The target is a GIY-YIG nuclease family protein from Gammaproteobacteria.

Target sequence: MSKTESFEIPGKSGEAYNFNVYPYPMTFNDFIGGVYIIAKVTDGHPEVVYFGETDNIDPHLKGHDKKEEIKSAGANHIALHRNASKEVRNKVMADLADEIKPSIS

Starting nanobody, numbered sequentially along its chain: QVQLQESGGGLVQAGGSLRLSCAASGTTISRFSLGWYRQAPGKEREFVAAITTDGSTDYADSVKGRFTISRDNAKNTVYLQMNSLKPEDTAVYYCAVVIIFSGEIFPFPYWGQGTQVTVSS

Co-folded model of the target and the binder:
Amino acid sequence: MSKTESFEIPGKSGEAYNFNVYPYPMTFNDFIGGVYIIAKVTDGHPEVVYFGETDNIDPHLKGHDKKEEIKSAGANHIALHRNASKEVRNKVMADLADEIKPSIS
Amino acid sequence: QVQLQESGGGLVQAGGSLRLSCAASGTTISRFSLGWYRQAPGKEREFVAAITTDGSTDYADSVKGRFTISRDNAKNTVYLQMNSLKPEDTAVYYCAVVIIFSGEIFPFPYWGQGTQVTVSS
Repeated sequence: MSKTESFEIPGKSGEAYNFNVYPYPMTFNDFIGGVYIIAKVTDGHPEVVYFGETDNIDPHLKGHDKKEEIKSAGANHIALHRNASKEVRNKVMADLADEIKPSIS
Repeated sequence: QVQLQESGGGLVQAGGSLRLSCAASGTTISRFSLGWYRQAPGKEREFVAAITTDGSTDYADSVKGRFTISRDNAKNTVYLQMNSLKPEDTAVYYCAVVIIFSGEIFPFPYWGQGTQVTVSS
């Protein structure tokens, strides 16, 4: 599983969140939880398709209720901020919600 | 709350210099890449310069050799030194947190009010 890149972004609280970027679709190891951003990247230009969280990314993506919409949008990358705590993931989601504008919700 | 506040703009004659400042509050800039963008009336906002967390810089071709971006993490501030100003540099200048991805630079949408630079001939 090759990470292509990573980046950091600020939430509205001022906290910095690191995201590791992978190809989409991708198979992850079991029991990896996190906050994720699915994007269509064209000539290096990302467009955010979906923004969510999960306690287990691999089966979550495989059974995603928006899977066909995400595929039809041309998604080709997923950025993941790993965290095993539901409470922390919810806080991260809230902290980024005003700035991360997915085309599919 | 994260805020970026631009200052230092003004009216200057062609060939002159200005130094813009971008003061950040609500976050510590040492973890982020930052950049300057500008928007002239009736035009799209365009990239000017960026500086990474480790101090590497990049510039639009139109300003290379004339503008210098720098950062002072202790003061939580980013600067744009603008020399040899031309009338075509007239614009509102904005700072932003930037994301560097696949060799491209993208602003994260925390725009401030900007600071007006007007270069007269």

Nothing here was measured: structures and outcomes alike are computed predictions.

In the first trial, F101T lowers predicted binding. F101, in the binder's CDR3 loop, rests against target residues E5, V21, V41 and H77. Threonine is smaller and more polar, and probably covers this patch poorly, although the mutant cannot be placed on the target reliably enough to tell. The starting design remains the running best.

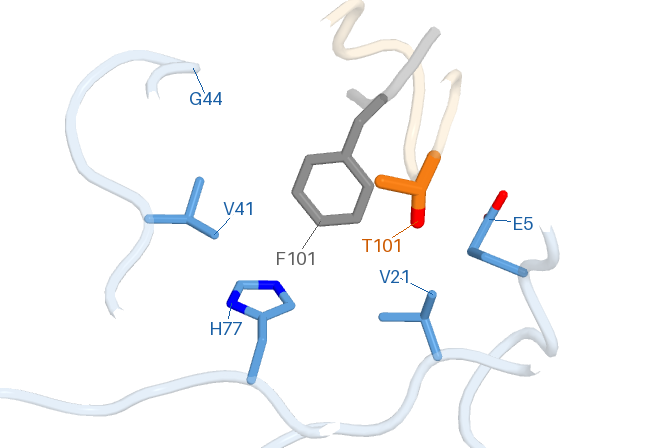
F101T beside target E5, V21, V41, G44 and H77, with the old side chain in gray, the new one in orange and target residues in blue. Only one of the repeated predictions is pictured each time, with dashes for its possible hydrogen bonds; only those that persist from model to model count as bonds in the text.

Should F108M be adopted, the target is expected to be held more weakly. The ring of F108, also in CDR3, lies against target I9, P10, E99 and I100. Methionine is hydrophobic too, but a flexible chain may be a poor substitute for a flat, rigid ring. The modelled complex is too uncertain to reveal new contacts, and the mutation is dropped.

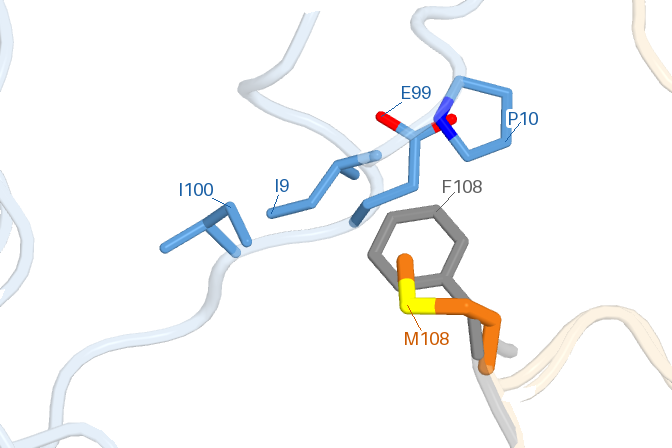
F108M beside target I9, P10, E99 and I100.

If the binder takes on F101I, its predicted engagement with the target is greatly enhanced. Isoleucine keeps the contacts with target V21, V41 and H77 and exchanges E5 for F7. Its compact, branched hydrocarbon seems to suit this largely nonpolar patch better than a broad ring or the polar threonine. Nearby, binder E104 moves from target G44 to V41 and T42, approaching the like charge of D43, while binder F106 leaves target G44 and H45. F101I is carried forward.

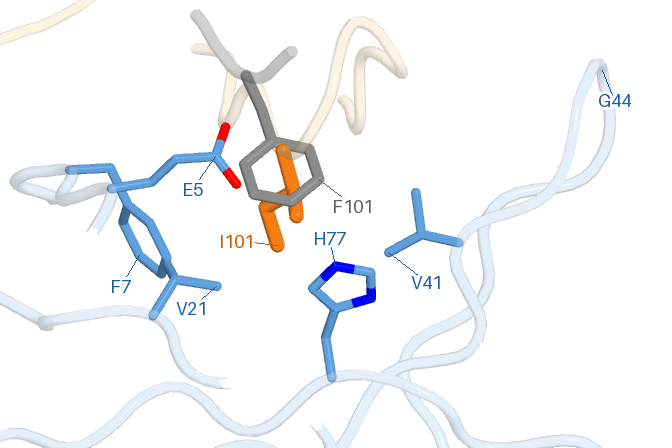
F101I among target E5, F7, V21, V41, G44 and H77.

Computed affinity following S102M, with the running best as reference, decreases sharply. In CDR3, S102 hydrogen-bonds to target E5 through both its backbone and its hydroxyl. Methionine keeps only the backbone bond and leans on target H77. Despite some new contacts along the loop, binder I101 loses target F7 and H77, and binder I99 loses target I9. The longer side chain appears both to sacrifice a polar bond and to unsettle its neighbours, so serine stays.

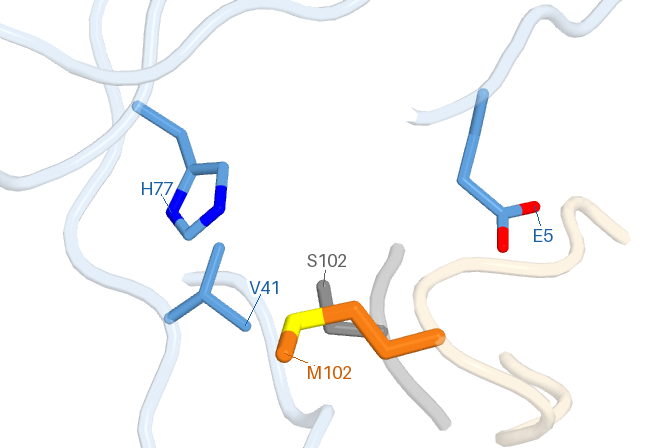
S102M with target E5, V41 and H77.

With I101L, predicted binding comes out much weaker than for the running best. Isoleucine touches target F7, V21, V41 and H77, whereas leucine reaches only V21, and binder E104 also slips off target V41 and T42. The two side chains are isomers, with leucine branching one carbon farther from the backbone. Taken with the threonine and phenylalanine results, this suggests that the site prefers nonpolar bulk with an early branch. I101 is retained.

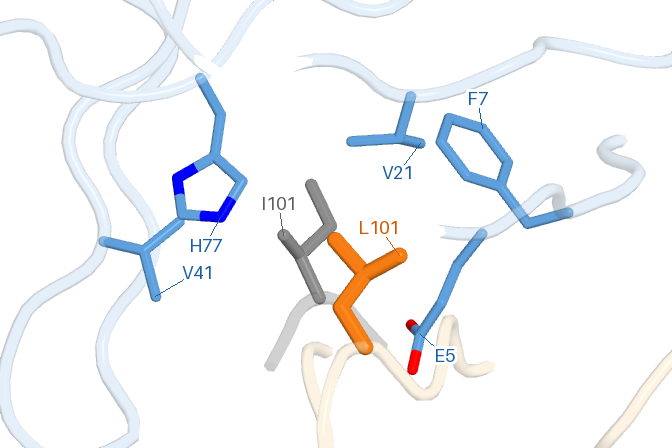
I101L among target E5, F7, V21, V41 and H77.

The binder with I99L is predicted to bind far less avidly than the running best. Either side chain at this CDR3 position lies against F7 and I9 on a target strand, and no contact changes elsewhere. The contacts therefore leave the loss unexplained. The mutation is not kept.

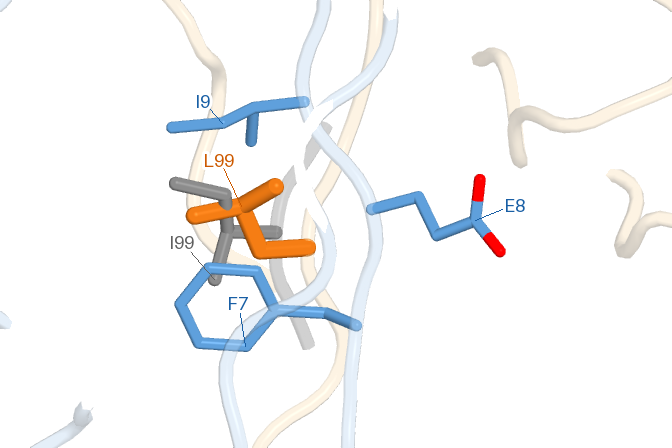
I99L beside target F7, E8 and I9.

Here T27S lowers modelled binding substantially. In CDR1, serine touches target G14 and hydrogen-bonds to its backbone just as threonine does. The differences appear in CDR3, where I99 loses target I9 and S102 loses its side-chain bond to target E5. Threonine's extra methyl group may help set how the whole binder sits, though the local contacts do not show how. T27 stays.

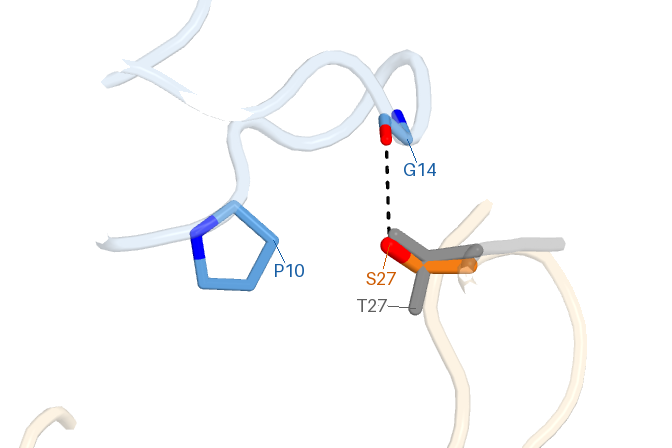
T27S near target P10 and G14.

Should P109G be adopted, the target is expected to be held more tightly. Proline at this CDR3 position rests against E99 in a target helix, which glycine only grazes. However, the backbone of binder Y110 now hydrogen-bonds to that glutamate, while binder F108 gives up target P10. Removing proline's constraint plausibly lets the main chain settle into a better bonding geometry. P109G joins F101I in the running best.

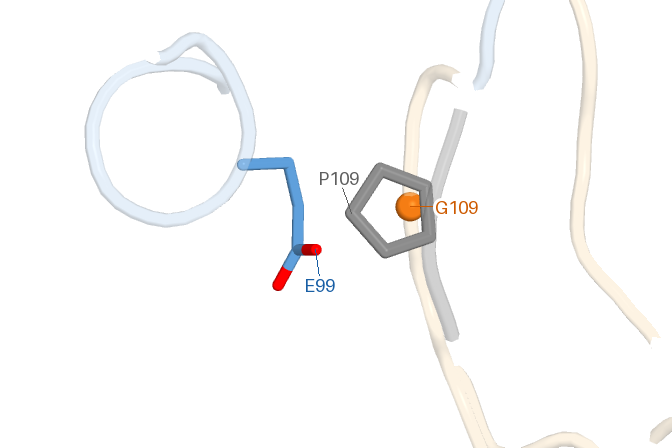
P109G next to target E99.

If the binder takes on F32V, its engagement with the target is predicted to be severely impaired. From CDR1, F32 spans target E8, I9, P10 and A16, but valine reaches only P10. Binder V2, in the framework, also loses its packing and backbone bond with target K12, and binder R31 stops packing against target E8. Gains elsewhere, including a bond from R31 to the backbone of target A16, apparently cannot replace the ring's broad coverage. F32 is retained.

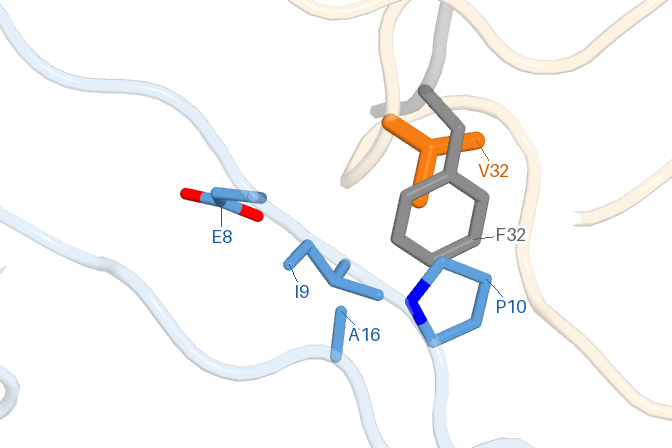
F32V beside target E8, I9, P10 and A16.

Predicted affinity following E104L decreases relative to the running best. E104, in CDR3, lies along target loop residues V41, T42, D43 and P46 and hydrogen-bonds to the backbone of target G44. Leucine touches only D43, while binder I101 loses target H77 and binder F106 loses target A39 and E47. Any relief from removing a negative charge near the aspartate seems outweighed by the poorer fit, and glutamate stays.

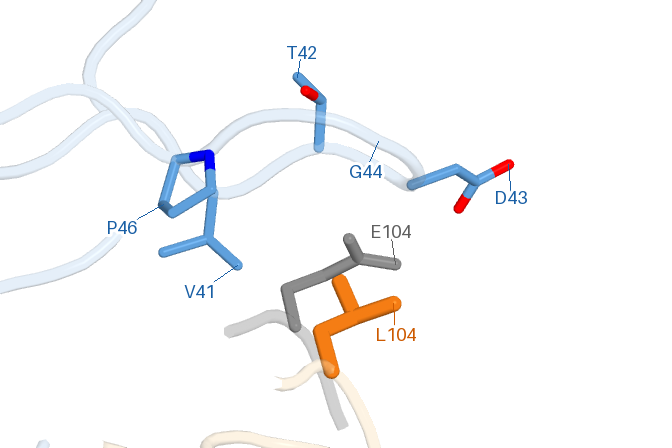
E104L along target V41, T42, D43, G44 and P46.

With F108Y, computed binding comes out stronger than for the running best. Tyrosine preserves the ring's contacts with target I9, E99 and I100, restores the one with target P10 and adds a hydrogen bond to that proline's backbone. Unlike methionine, it keeps the aromatic shape, and its hydroxyl probably pays off because a backbone carbonyl lies within reach. F108Y is carried forward with F101I and P109G.

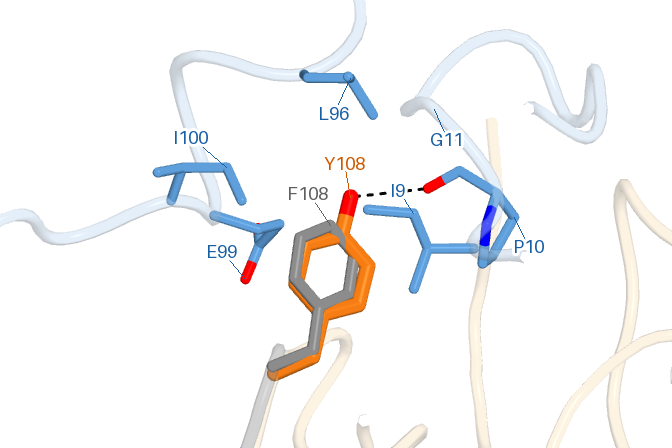
F108Y among target I9, P10, G11, L96, E99 and I100.

The binder with R31N is expected to bind much less avidly than the running best. R31, in CDR1, touches target E8 and A16 and forms a salt bridge with the glutamate. Asparagine, shorter and neutral, keeps only A16. In CDR3, I99 also loses target I9, and I101 loses target F7 and V41, which suggests that the charge pair helps align a wider area. Arginine stays.

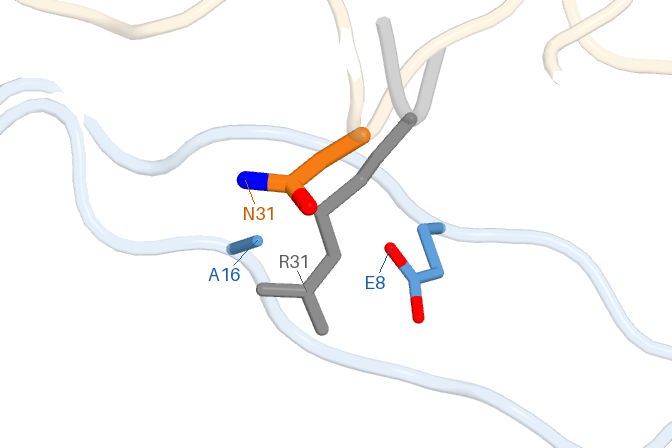
R31N with target E8 and A16.

Here F32V, now made in the design carrying Y108, lowers predicted binding steeply. Of the ring's partners, target E8, I9, P10 and A16, valine again keeps only P10, and binder V2 again parts from target K12. The added hydrogen bond in CDR3 does not appear to make the CDR1 ring dispensable. The running best is unchanged.

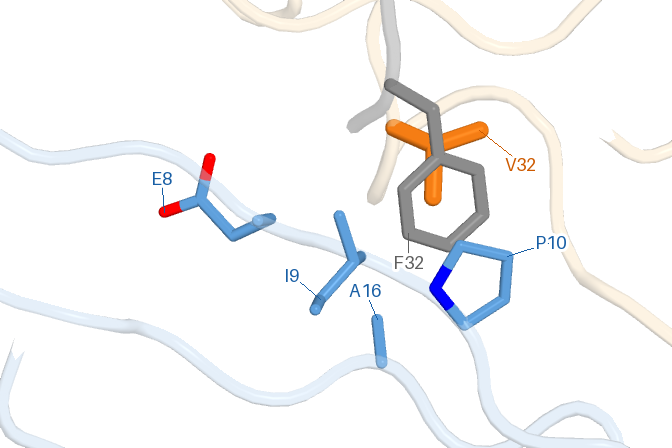
F32V with target E8, I9, P10 and A16.

Should F106Y be adopted, the target is predicted to be held far more weakly. F106, in CDR3, sits against target A39, V41, P46 and E47. Tyrosine keeps V41 and P46 but trades the strand residues A39 and E47 for G44 and H45 in the target's loop, and binder I99, I101 and E104 all lose some packing. The hydroxyl finds no hydrogen bond on the target and may instead push the ring out of place. Phenylalanine is kept.

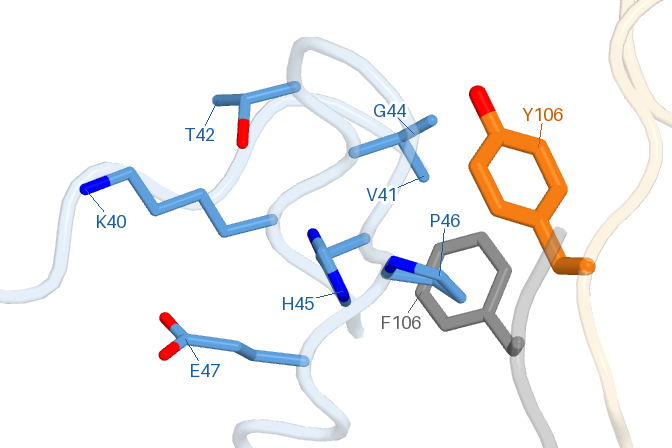
F106Y beside target V41, G44, H45, P46 and E47.

If the binder takes on Y110S, its modelled engagement with the target is impaired. At the end of CDR3, Y110 lies against target P10, K12 and E99 and hydrogen-bonds to the target backbone at P10, G11 and K12. Serine retains only its own backbone bond to E99, presumably because its hydroxyl cannot reach the loop without the ring. A new backbone bond between binder G109 and target E99 does not seem to compensate, and Y110 stays.

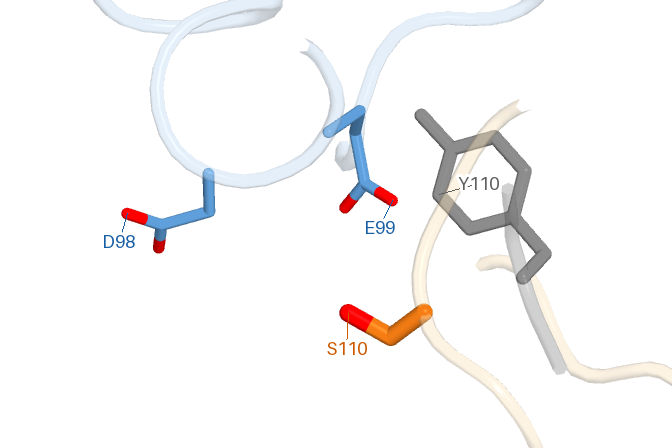
Y110S near target D98 and E99, with the old binder laid onto the new pose.

Computed affinity following T27Y falls far below that of the running best. Tyrosine touches target P10 but abandons threonine's contact and hydrogen bond with target G14. Binder V2 loses its backbone bond to target K12, and binder R31 and I101 lose some packing. The ring is probably too large for threonine's place; since the smaller serine also fares badly, the tolerance for size seems narrow. The mutation is dropped.

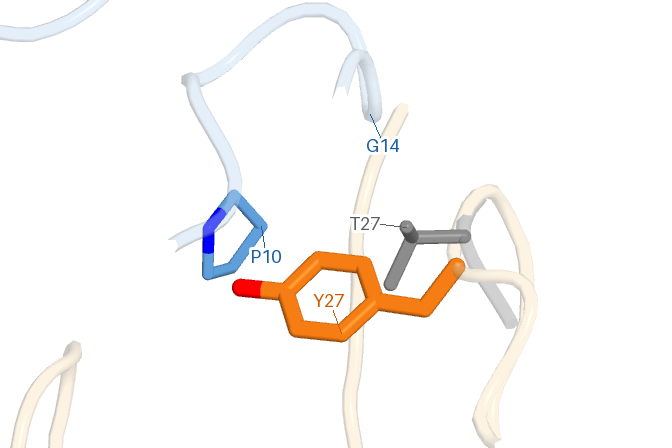
T27Y near target P10 and G14.

With R31Y, predicted binding comes out much weaker than for the running best. Tyrosine keeps target A16 but loses the packing and salt bridge with target E8, while binder I101 leaves target H77 and binder F106 leaves target A39. A large neutral residue thus fails as the small one does, pointing to arginine's charge and reach as the likely requirements. R31 is retained.

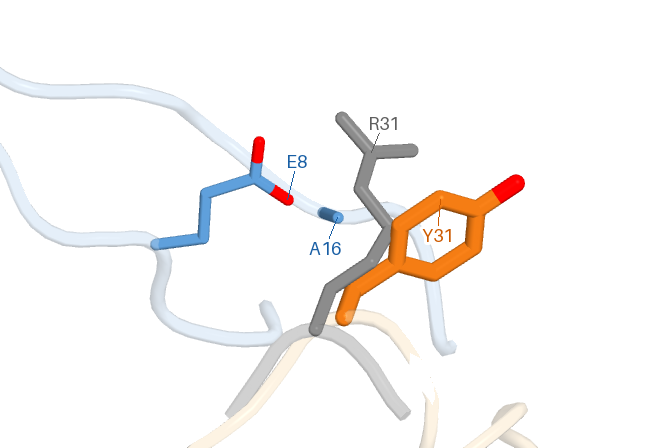
R31Y with target E8 and A16.

The best design overall carries F101I, P109G and F108Y. It is predicted to bind far better than the starting nanobody, and its interface is modelled with confidence.

Final sequence: QVQLQESGGGLVQAGGSLRLSCAASGTTISRFSLGWYRQAPGKEREFVAAITTDGSTDYADSVKGRFTISRDNAKNTVYLQMNSLKPEDTAVYYCAVVIIISGEIFPYGYWGQGTQVTVSS

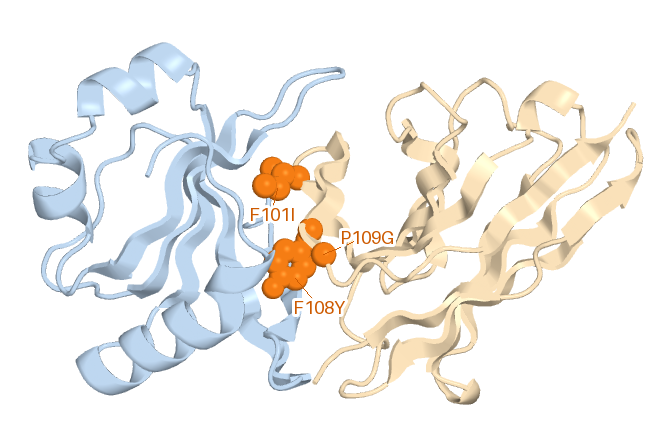
The final complex, with the target in pale blue, the binder in pale orange and the side chains changed from the start as orange spheres.

The predictions favor a binder that surrounds target I9 and P10 with aromatic rings: phenylalanine at binder position 32, and tyrosines at 108 and 110 that also bond to the target backbone. Binder V97 adds packing against P10, and glycine is preferred to proline at 109. Isoleucines at binder positions 99 and 101 suit the largely nonpolar surface of target F7, I9, V41 and H77, while phenylalanine at binder position 106 covers target A39, V41, P46 and E47.

Around this core, the predictions favor polar residues of particular reach: binder T27 at the backbone of target G14, binder R31 paired with target E8, binder S102 bonded to target E5, and binder E104 along the target loop, despite the nearby charge of D43. The framework contributes through V2, whose backbone bonds to that of target K12.

The changes to avoid are replacing either isoleucine with leucine, removing the rings at 32, 108 or 110, neutralizing 31, resizing 27, making 101 small and polar, and putting hydrophobic chains at 102 or 104. Adding a hydroxyl to a ring is favored at 108, where it finds a partner on the target, and disfavored at 106, where it finds none.